Student: The target is a YmgB/AriR family biofilm development regulator from Pantoea: MAITHPTEAQIDTYIKSIDPLYVKAKAVIIKVENDLWLSNNMISNKEIIEELVAMLESEKEPHLLDTYRMALQMILDQTPDDVYQ

The starting design is an 81-residue minibinder: SEATRRLNRQIREAIRRLLRILRAISDPGNPETPEDLLAMLDEVEATLDELEEEAKGTPRDRALVKTLKKAVREAIRQAAA

The predicted pose of the binder on its target:
Amino acid sequence: MAITHPTEAQIDTYIKSIDPLYVKAKAVIIKVENDLWLSNNMISNKEIIEELVAMLESEKEPHLLDTYRMALQMILDQTPDDVYQ
Amino acid sequence: SEATRRLNRQIREAIRRLLRILRAISDPGNPETPEDLLAMLDEVEATLDELEEEAKGTPRDRALVKTLKKAVREAIRQAAA
Repeated sequence: MAITHPTEAQIDTYIKSIDPLYVKAKAVIIKVENDLWLSNNMISNKEIIEELVAMLESEKEPHLLDTYRMALQMILDQTPDDVYQ
Repeated sequence: SEATRRLNRQIREAIRRLLRILRAISDPGNPETPEDLLAMLDEVEATLDELEEEAKGTPRDRALVKTLKKAVREAIRQAAA
């Protein structure tokens, strides 16, 4: 009898899928991955994090800062702490 | 090496702490006072100072820590204003 929990999770997943900030953050990650691939022909979680931190440090536009923070949080949540390198 | 993995873990933890503080600064419902947020940022900066020293032999990690310190100092400036 846990119908309420799966339904709430389904609603949360749907809301995230249409949240403009989440969508923009995902696009930023894809762009960073593509740029790193084209320039270095190697993509690592460390390089993605390094680039996002640099973008966060240098950006002044509030909407972009929110986007970069979300992107960085997503990478940290999706990648393991112990396999860096 | 174990030292490199430990350093990586500590840097990632510092980033998580910074992001949590930045979200709290941006949240109008945040229960933390500006003084508490500044104290938390000071603690992150102190941690990053230690990590910068630990990263002496790893230039990429040291550069990352320095960039994080710049982001922390900017957050301190915004929170103090």

How does it sit?

Tutor: All complexes here are models, so both contacts and binding outcomes are predictions rather than measurements. On binder helix 1, N8, R9, R12 and R16 meet the target loop around D81, while I15 and L19 rest on the target helix bearing L72. Binder helix 3 lies along target K46, E50, V53 and E57. The best design so far, initially this one, is the parent of each mutant.

Student: What happens to predicted affinity with R12G+T67S?

Tutor: It falls sharply, and no reliable pose emerges. Binder R12 forms a salt bridge with target D81 and hydrogen bonds to L76, T79 and P80. Glycine has no side chain to do this and favors helices poorly. Serine also lacks the methyl of T67, which touches target V53.

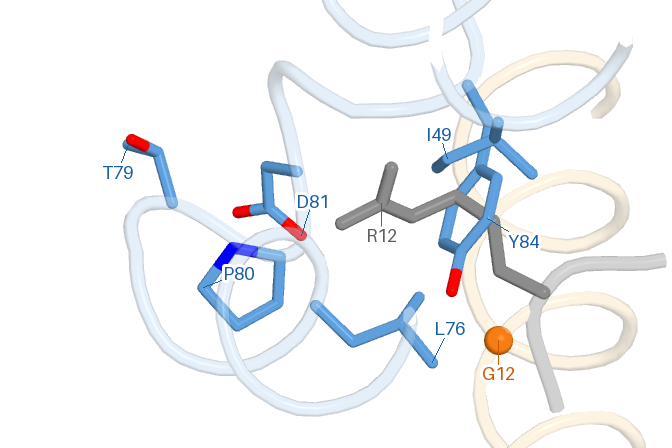
R12G near target L76, T79 and D81, with the old side chain gray, the new residue orange and the target blue. Here and below, any dashes link polar atoms that lie close in one sampled model; a bond that most other predictions lack is treated as absent in the text.

Student: Is T4I+R9E deleterious to binding?

Tutor: Yes, severely so in the prediction, leaving the placement uncertain. Binder T4 has no stable contact, but R9 pairs with target D82. Glutamate there would plausibly repel this acidic loop.

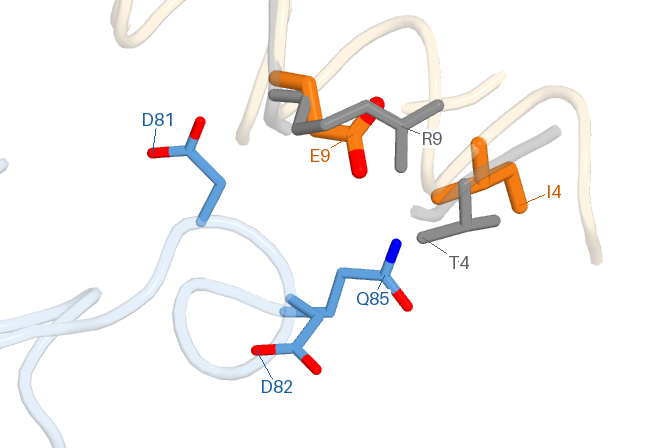
R9E and T4I with target D81, D82 and Q85.

Student: Does R5N+L19Y outperform the parent?

Tutor: No, it is predicted to do far worse, with no dependable pose. Binder L19 nestles against target R69, L72 and Q73, where tyrosine may be too bulky. The contact of binder R5 with target D82 is also at stake.

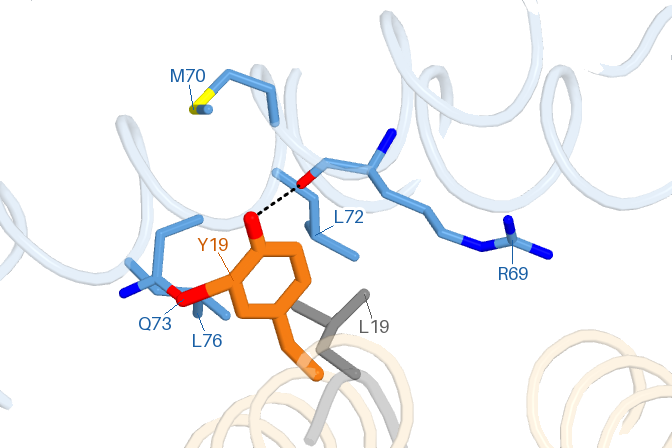
L19Y with target R69, L72 and Q73.

Student: Describe the change from L19E+R60T.

Tutor: Predicted affinity drops steeply, and the binder finds no convincing position. Glutamate would put charge against the hydrocarbon of target L72, and threonine cannot keep binder R60's salt bridge to target E50.

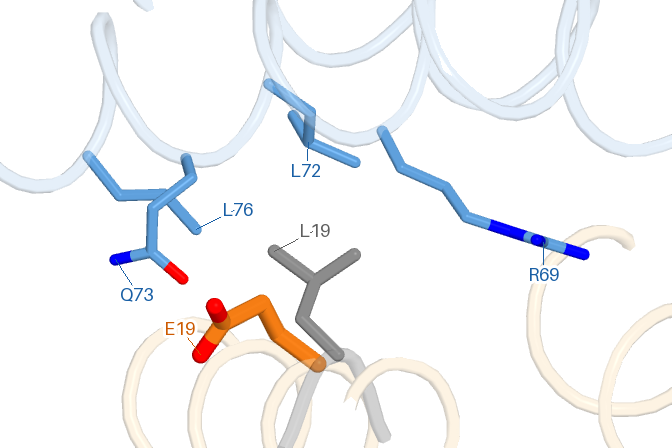
L19E, laid onto the parent's pose, with target R69, L72 and Q73.

Student: Is N8M+R12K+L64Q worse than the parent?

Tutor: Yes, far worse by prediction, with the pose unresolved. Methionine lacks the amide with which binder N8 bonds to the target D81 backbone. Lysine keeps R12's charge but not its spread of hydrogen-bond donors, and glutamine makes the contact with target V53 polar.

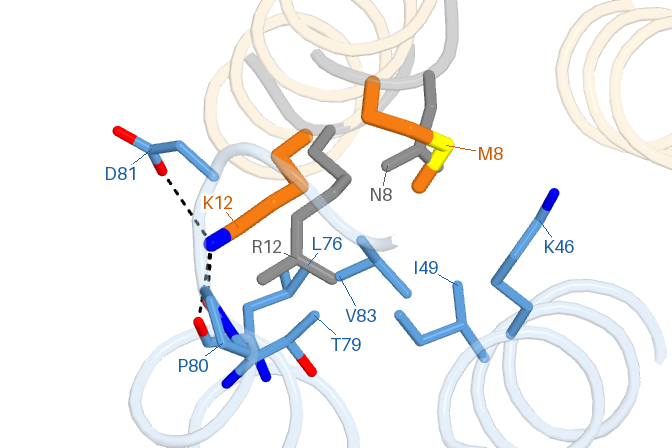
R12K and N8M with target L76, T79, D81 and V83.

Student: What does R12V+T67W+K70R do to affinity?

Tutor: It is predicted to plunge, and no clear complex forms. Valine cannot hydrogen bond to the target loop, and tryptophan may crowd target V53 and E57. K70R, beside that E57, is chemically milder, but its effect is inseparable.

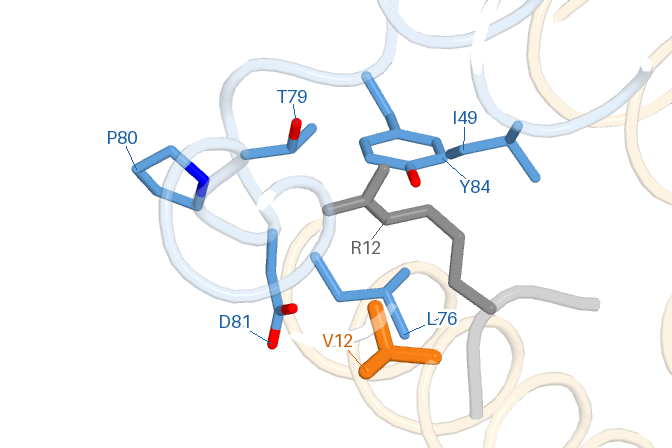
R12V with target L76, T79 and D81.

Student: Does N8V+L19E harm binding?

Tutor: Yes, badly in the model, which settles on no pose. Glutamate again replaces the leucine against target L72, while valine cannot supply binder N8's hydrogen bond. Either could be responsible.

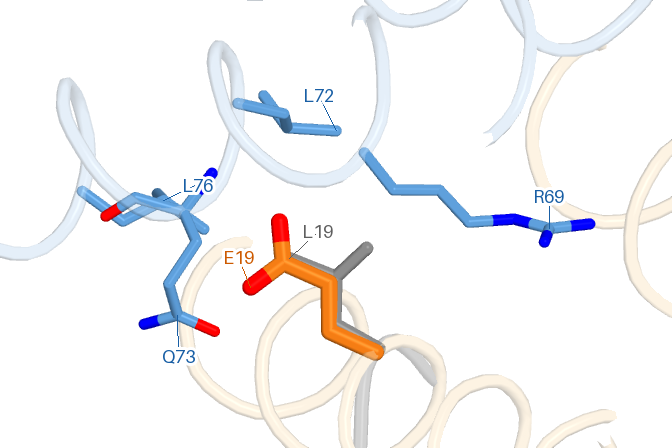
L19E, laid onto the parent's pose, with target R69, L72 and L76.

Student: Would R12I+R16Q beat the parent?

Tutor: No, its predicted binding is much weaker and its placement doubtful. Both binder arginines form salt bridges with target D81, so that carboxylate probably loses its charged partners.

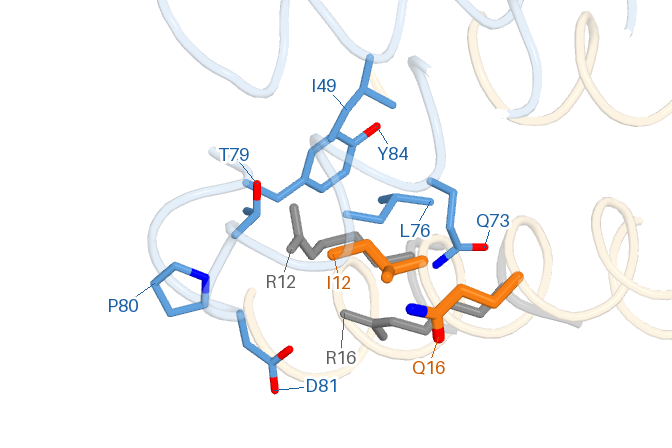
R12I and R16Q with target L76, T79 and D81.

Student: How does affinity change with R12A+R60H+D61W?

Tutor: Predicted affinity falls heavily, without a trustworthy pose. Alanine suits a helix but cannot bond to target D81. The other substitutions disturb helix 3's salt bridges to target E50 and K46, so both helices may suffer.

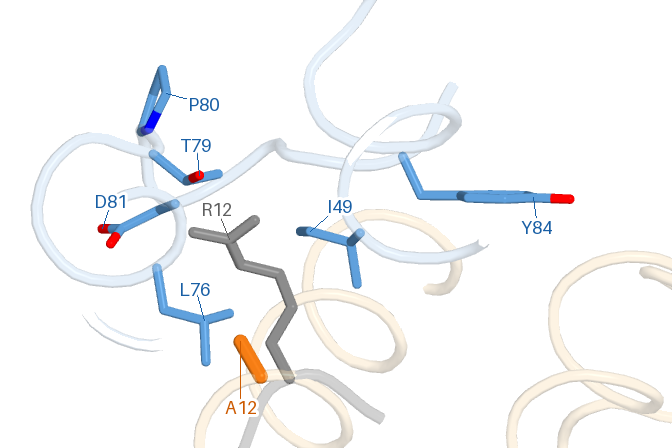
R12A with target L76, T79 and D81.

Student: Is R60E+A63S a poorer binder than the parent?

Tutor: No, it is predicted to be better, and it becomes the parent. Binder R60's salt bridge to target E50 goes, but S63 and T67 now hydrogen bond to E50. Binder L64 shifts from target V53 to I49, and T67 leaves E57. The hydroxyls may serve E50 better than arginine does, even with binder E60 near the like charge of target E47. Neither substitution can take sole credit.

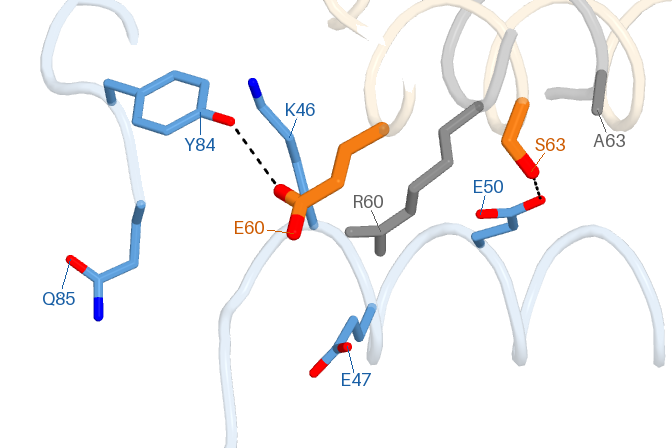
R60E and A63S with target K46, E47 and E50.

Student: What happens with T4E+E13Q+D61L?

Tutor: Predicted affinity falls greatly. Binder L61 touches target K46 and Y84 but gives up the salt bridge to K46, a likely cost. Binder position 4 still meets target Y84, position 13 stays clear, and R12 loses its bond to the target P80 backbone.

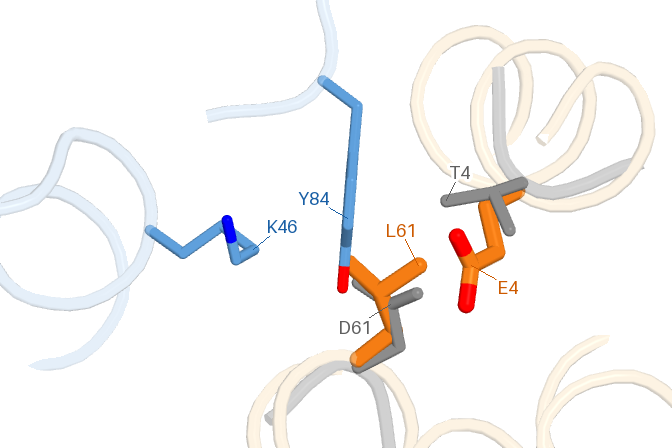
D61L and T4E with target K46 and Y84.

Student: Is N8R+R23Y+E60F deleterious?

Tutor: Yes, the prediction is far poorer and gives no secure pose. Binder N8 now bonds to the backbone of target D81 and V83, where arginine may be too long. R23's bond to target Q73 is also at risk. Removing the acid near target E47 does not rescue the mutant.

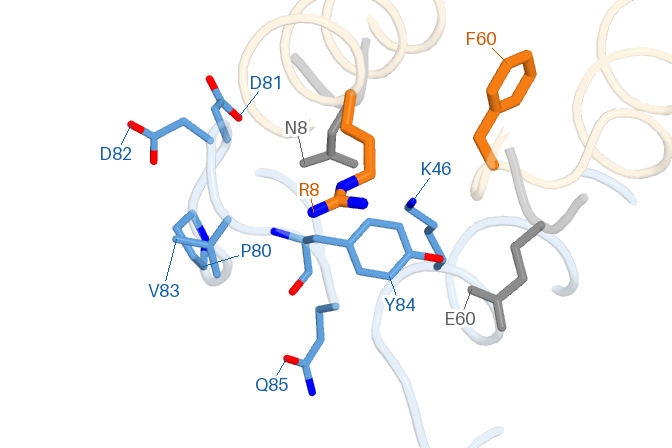
N8R and E60F, laid onto the parent's pose, with target K46, D81 and V83.

Student: Does E60D+L64F improve on the parent?

Tutor: No, it is predicted to underperform. Binder D60 stays clear of target E47 and F64 adds contact with target V53, yet S63 and T67 lose their hydrogen bonds to target E50. The larger ring may push those hydroxyls out of reach.

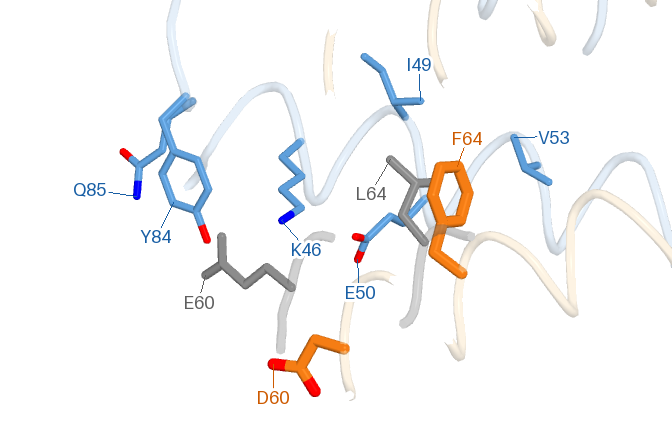
L64F and E60D with target I49, E50 and V53.

Student: Describe the effect of T4W+N8R+R12K.

Tutor: Predicted affinity drops a long way, with no credible placement. Tryptophan adds bulk by target Y84, and both hydrogen-bonding partners of the loop backbone change. Extra positive charge near target D81 apparently cannot replace a good fit.

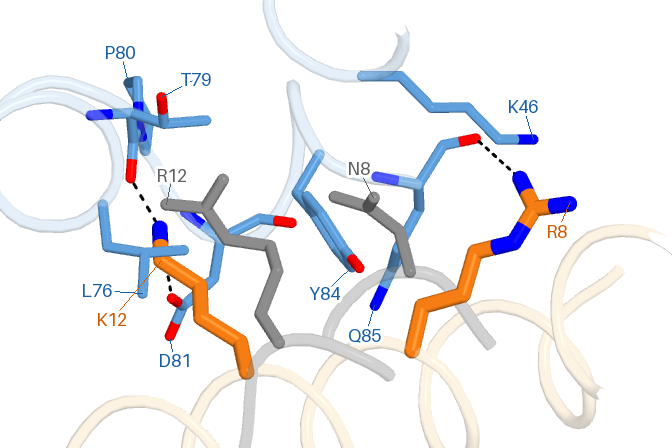
R12K and N8R with target T79, D81 and Y84.

Student: Is E60M+T67Q+K70N worse than the parent?

Tutor: Yes, much worse in the prediction. Binder M60 touches target K46 and E47, and N70 bonds to target E57. But Q67 loses threonine's hydrogen bond to target E50 and its packing on V53 and A54, and binder A71 leaves E57. Those losses seem to outweigh the gains.

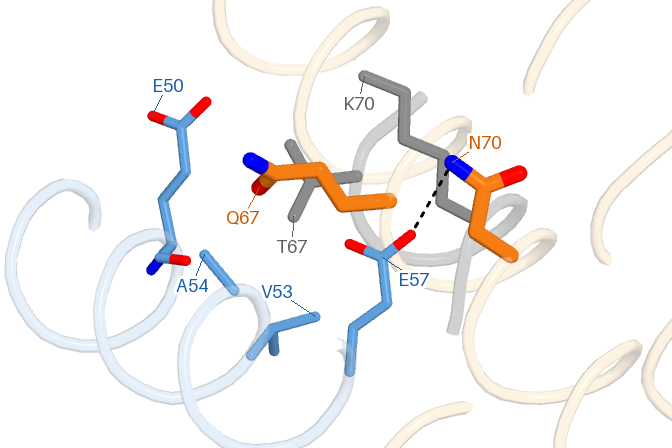
T67Q and K70N with target E50, V53, A54 and E57.

Student: What becomes of affinity with R23L+S63I+K70Y?

Tutor: It is predicted to fall steeply, and the pose becomes uncertain. Leucine and isoleucine cannot make the hydrogen bonds that binder R23 and S63 offer target Q73 and E50. Binder K70 only grazes target E57, so tyrosine's role is unclear.

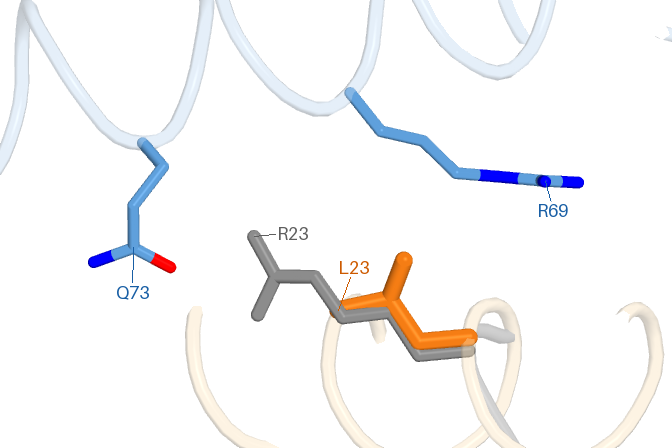
R23L with target R69 and Q73.

Student: Is L19I+S26A+E60M harmful?

Tutor: Yes, predicted binding is far weaker. Binder I19 keeps target L72 and Q73 but loses R69, perhaps because isoleucine branches closer to the backbone. A26 and M60 make no lasting contact, and binder E74 loses a salt bridge to target K60. These modest changes do not fully explain so large a drop.

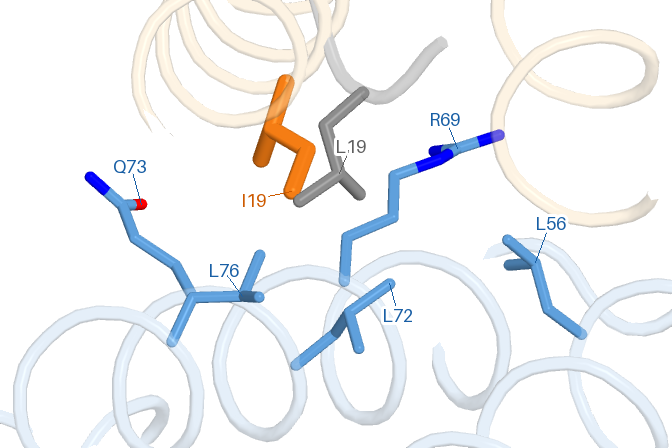
L19I with target R69, L72 and Q73.

Student: Does R12H+R23N+S26A outperform the parent?

Tutor: Yes, it is predicted to bind better and becomes the parent. Binder H12 gives up arginine's salt bridge and backbone bonds, but packs against target T79 and D81 and hydrogen bonds to D81. N23 bonds to target R69 instead of Q73, and A26 brushes target D66 and R69. So arginine is not essential at position 12. A flat hydrogen-bond donor may be what suits it, though the gain belongs to the substitutions together.

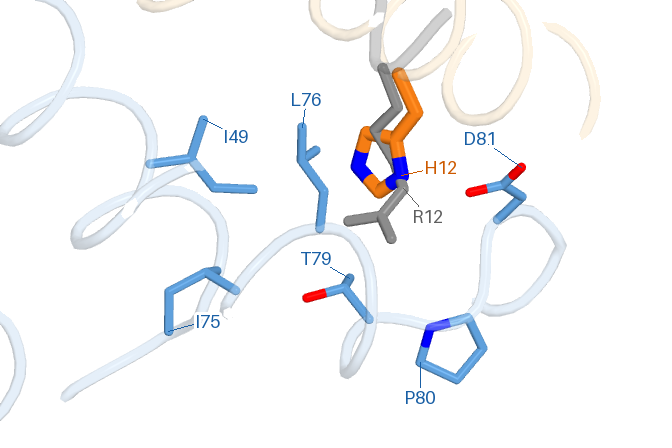
R12H with target L76, T79 and D81.

Student: How does R5K+N8H+I15D change affinity?

Tutor: Predicted affinity falls sharply, with no well-defined pose. Aspartate would bury charge where binder I15 meets target L72 and L76. The contacts of binder R5 and N8 with the target loop may suffer too.

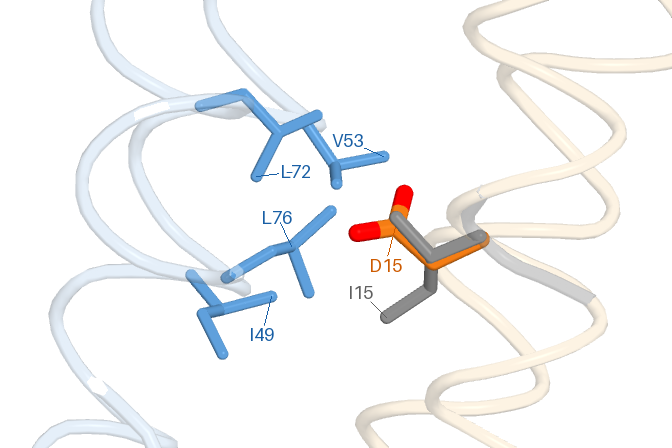
I15D, laid onto the parent's pose, with target L72 and L76.

Student: Which design is best overall?

Tutor: The one carrying R12H+R23N+S26A+R60E+A63S. It is predicted to bind far better than the start, with a confidently modeled interface: SEATRRLNRQIHEAIRRLLRILNAIADPGNPETPEDLLAMLDEVEATLDELEEEAKGTPEDRSLVKTLKKAVREAIRQAAA

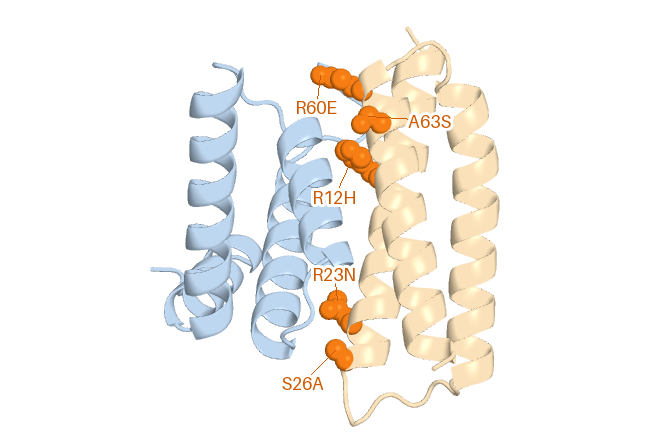
The final complex, with the target pale blue, the binder pale orange and side chains that differ from the start as orange spheres.

Student: What does this target want from a binder?

Tutor: At its acidic loop, the predictions favor hydrogen-bond donors at binder positions 8 and 12, here asparagine and histidine, flanked by arginines at 5, 9 and 16. Target L72 and L76 suit the aliphatic I15 and L19, with the polar N23 reaching target R69. On helix 3, the models favor the small hydroxyls of S63 and T67 for target E50, D61 for target K46, and leucines at 64 and 68 for target I49 and V53. Binder position 60 need not form a salt bridge.

They disfavor acids at binder positions 9, 15 and 19, glycine, aliphatic residues or lysine at 12, and extra bulk at 8, 64 and 67. Because every mutant combines substitutions, each of these preferences is an inference.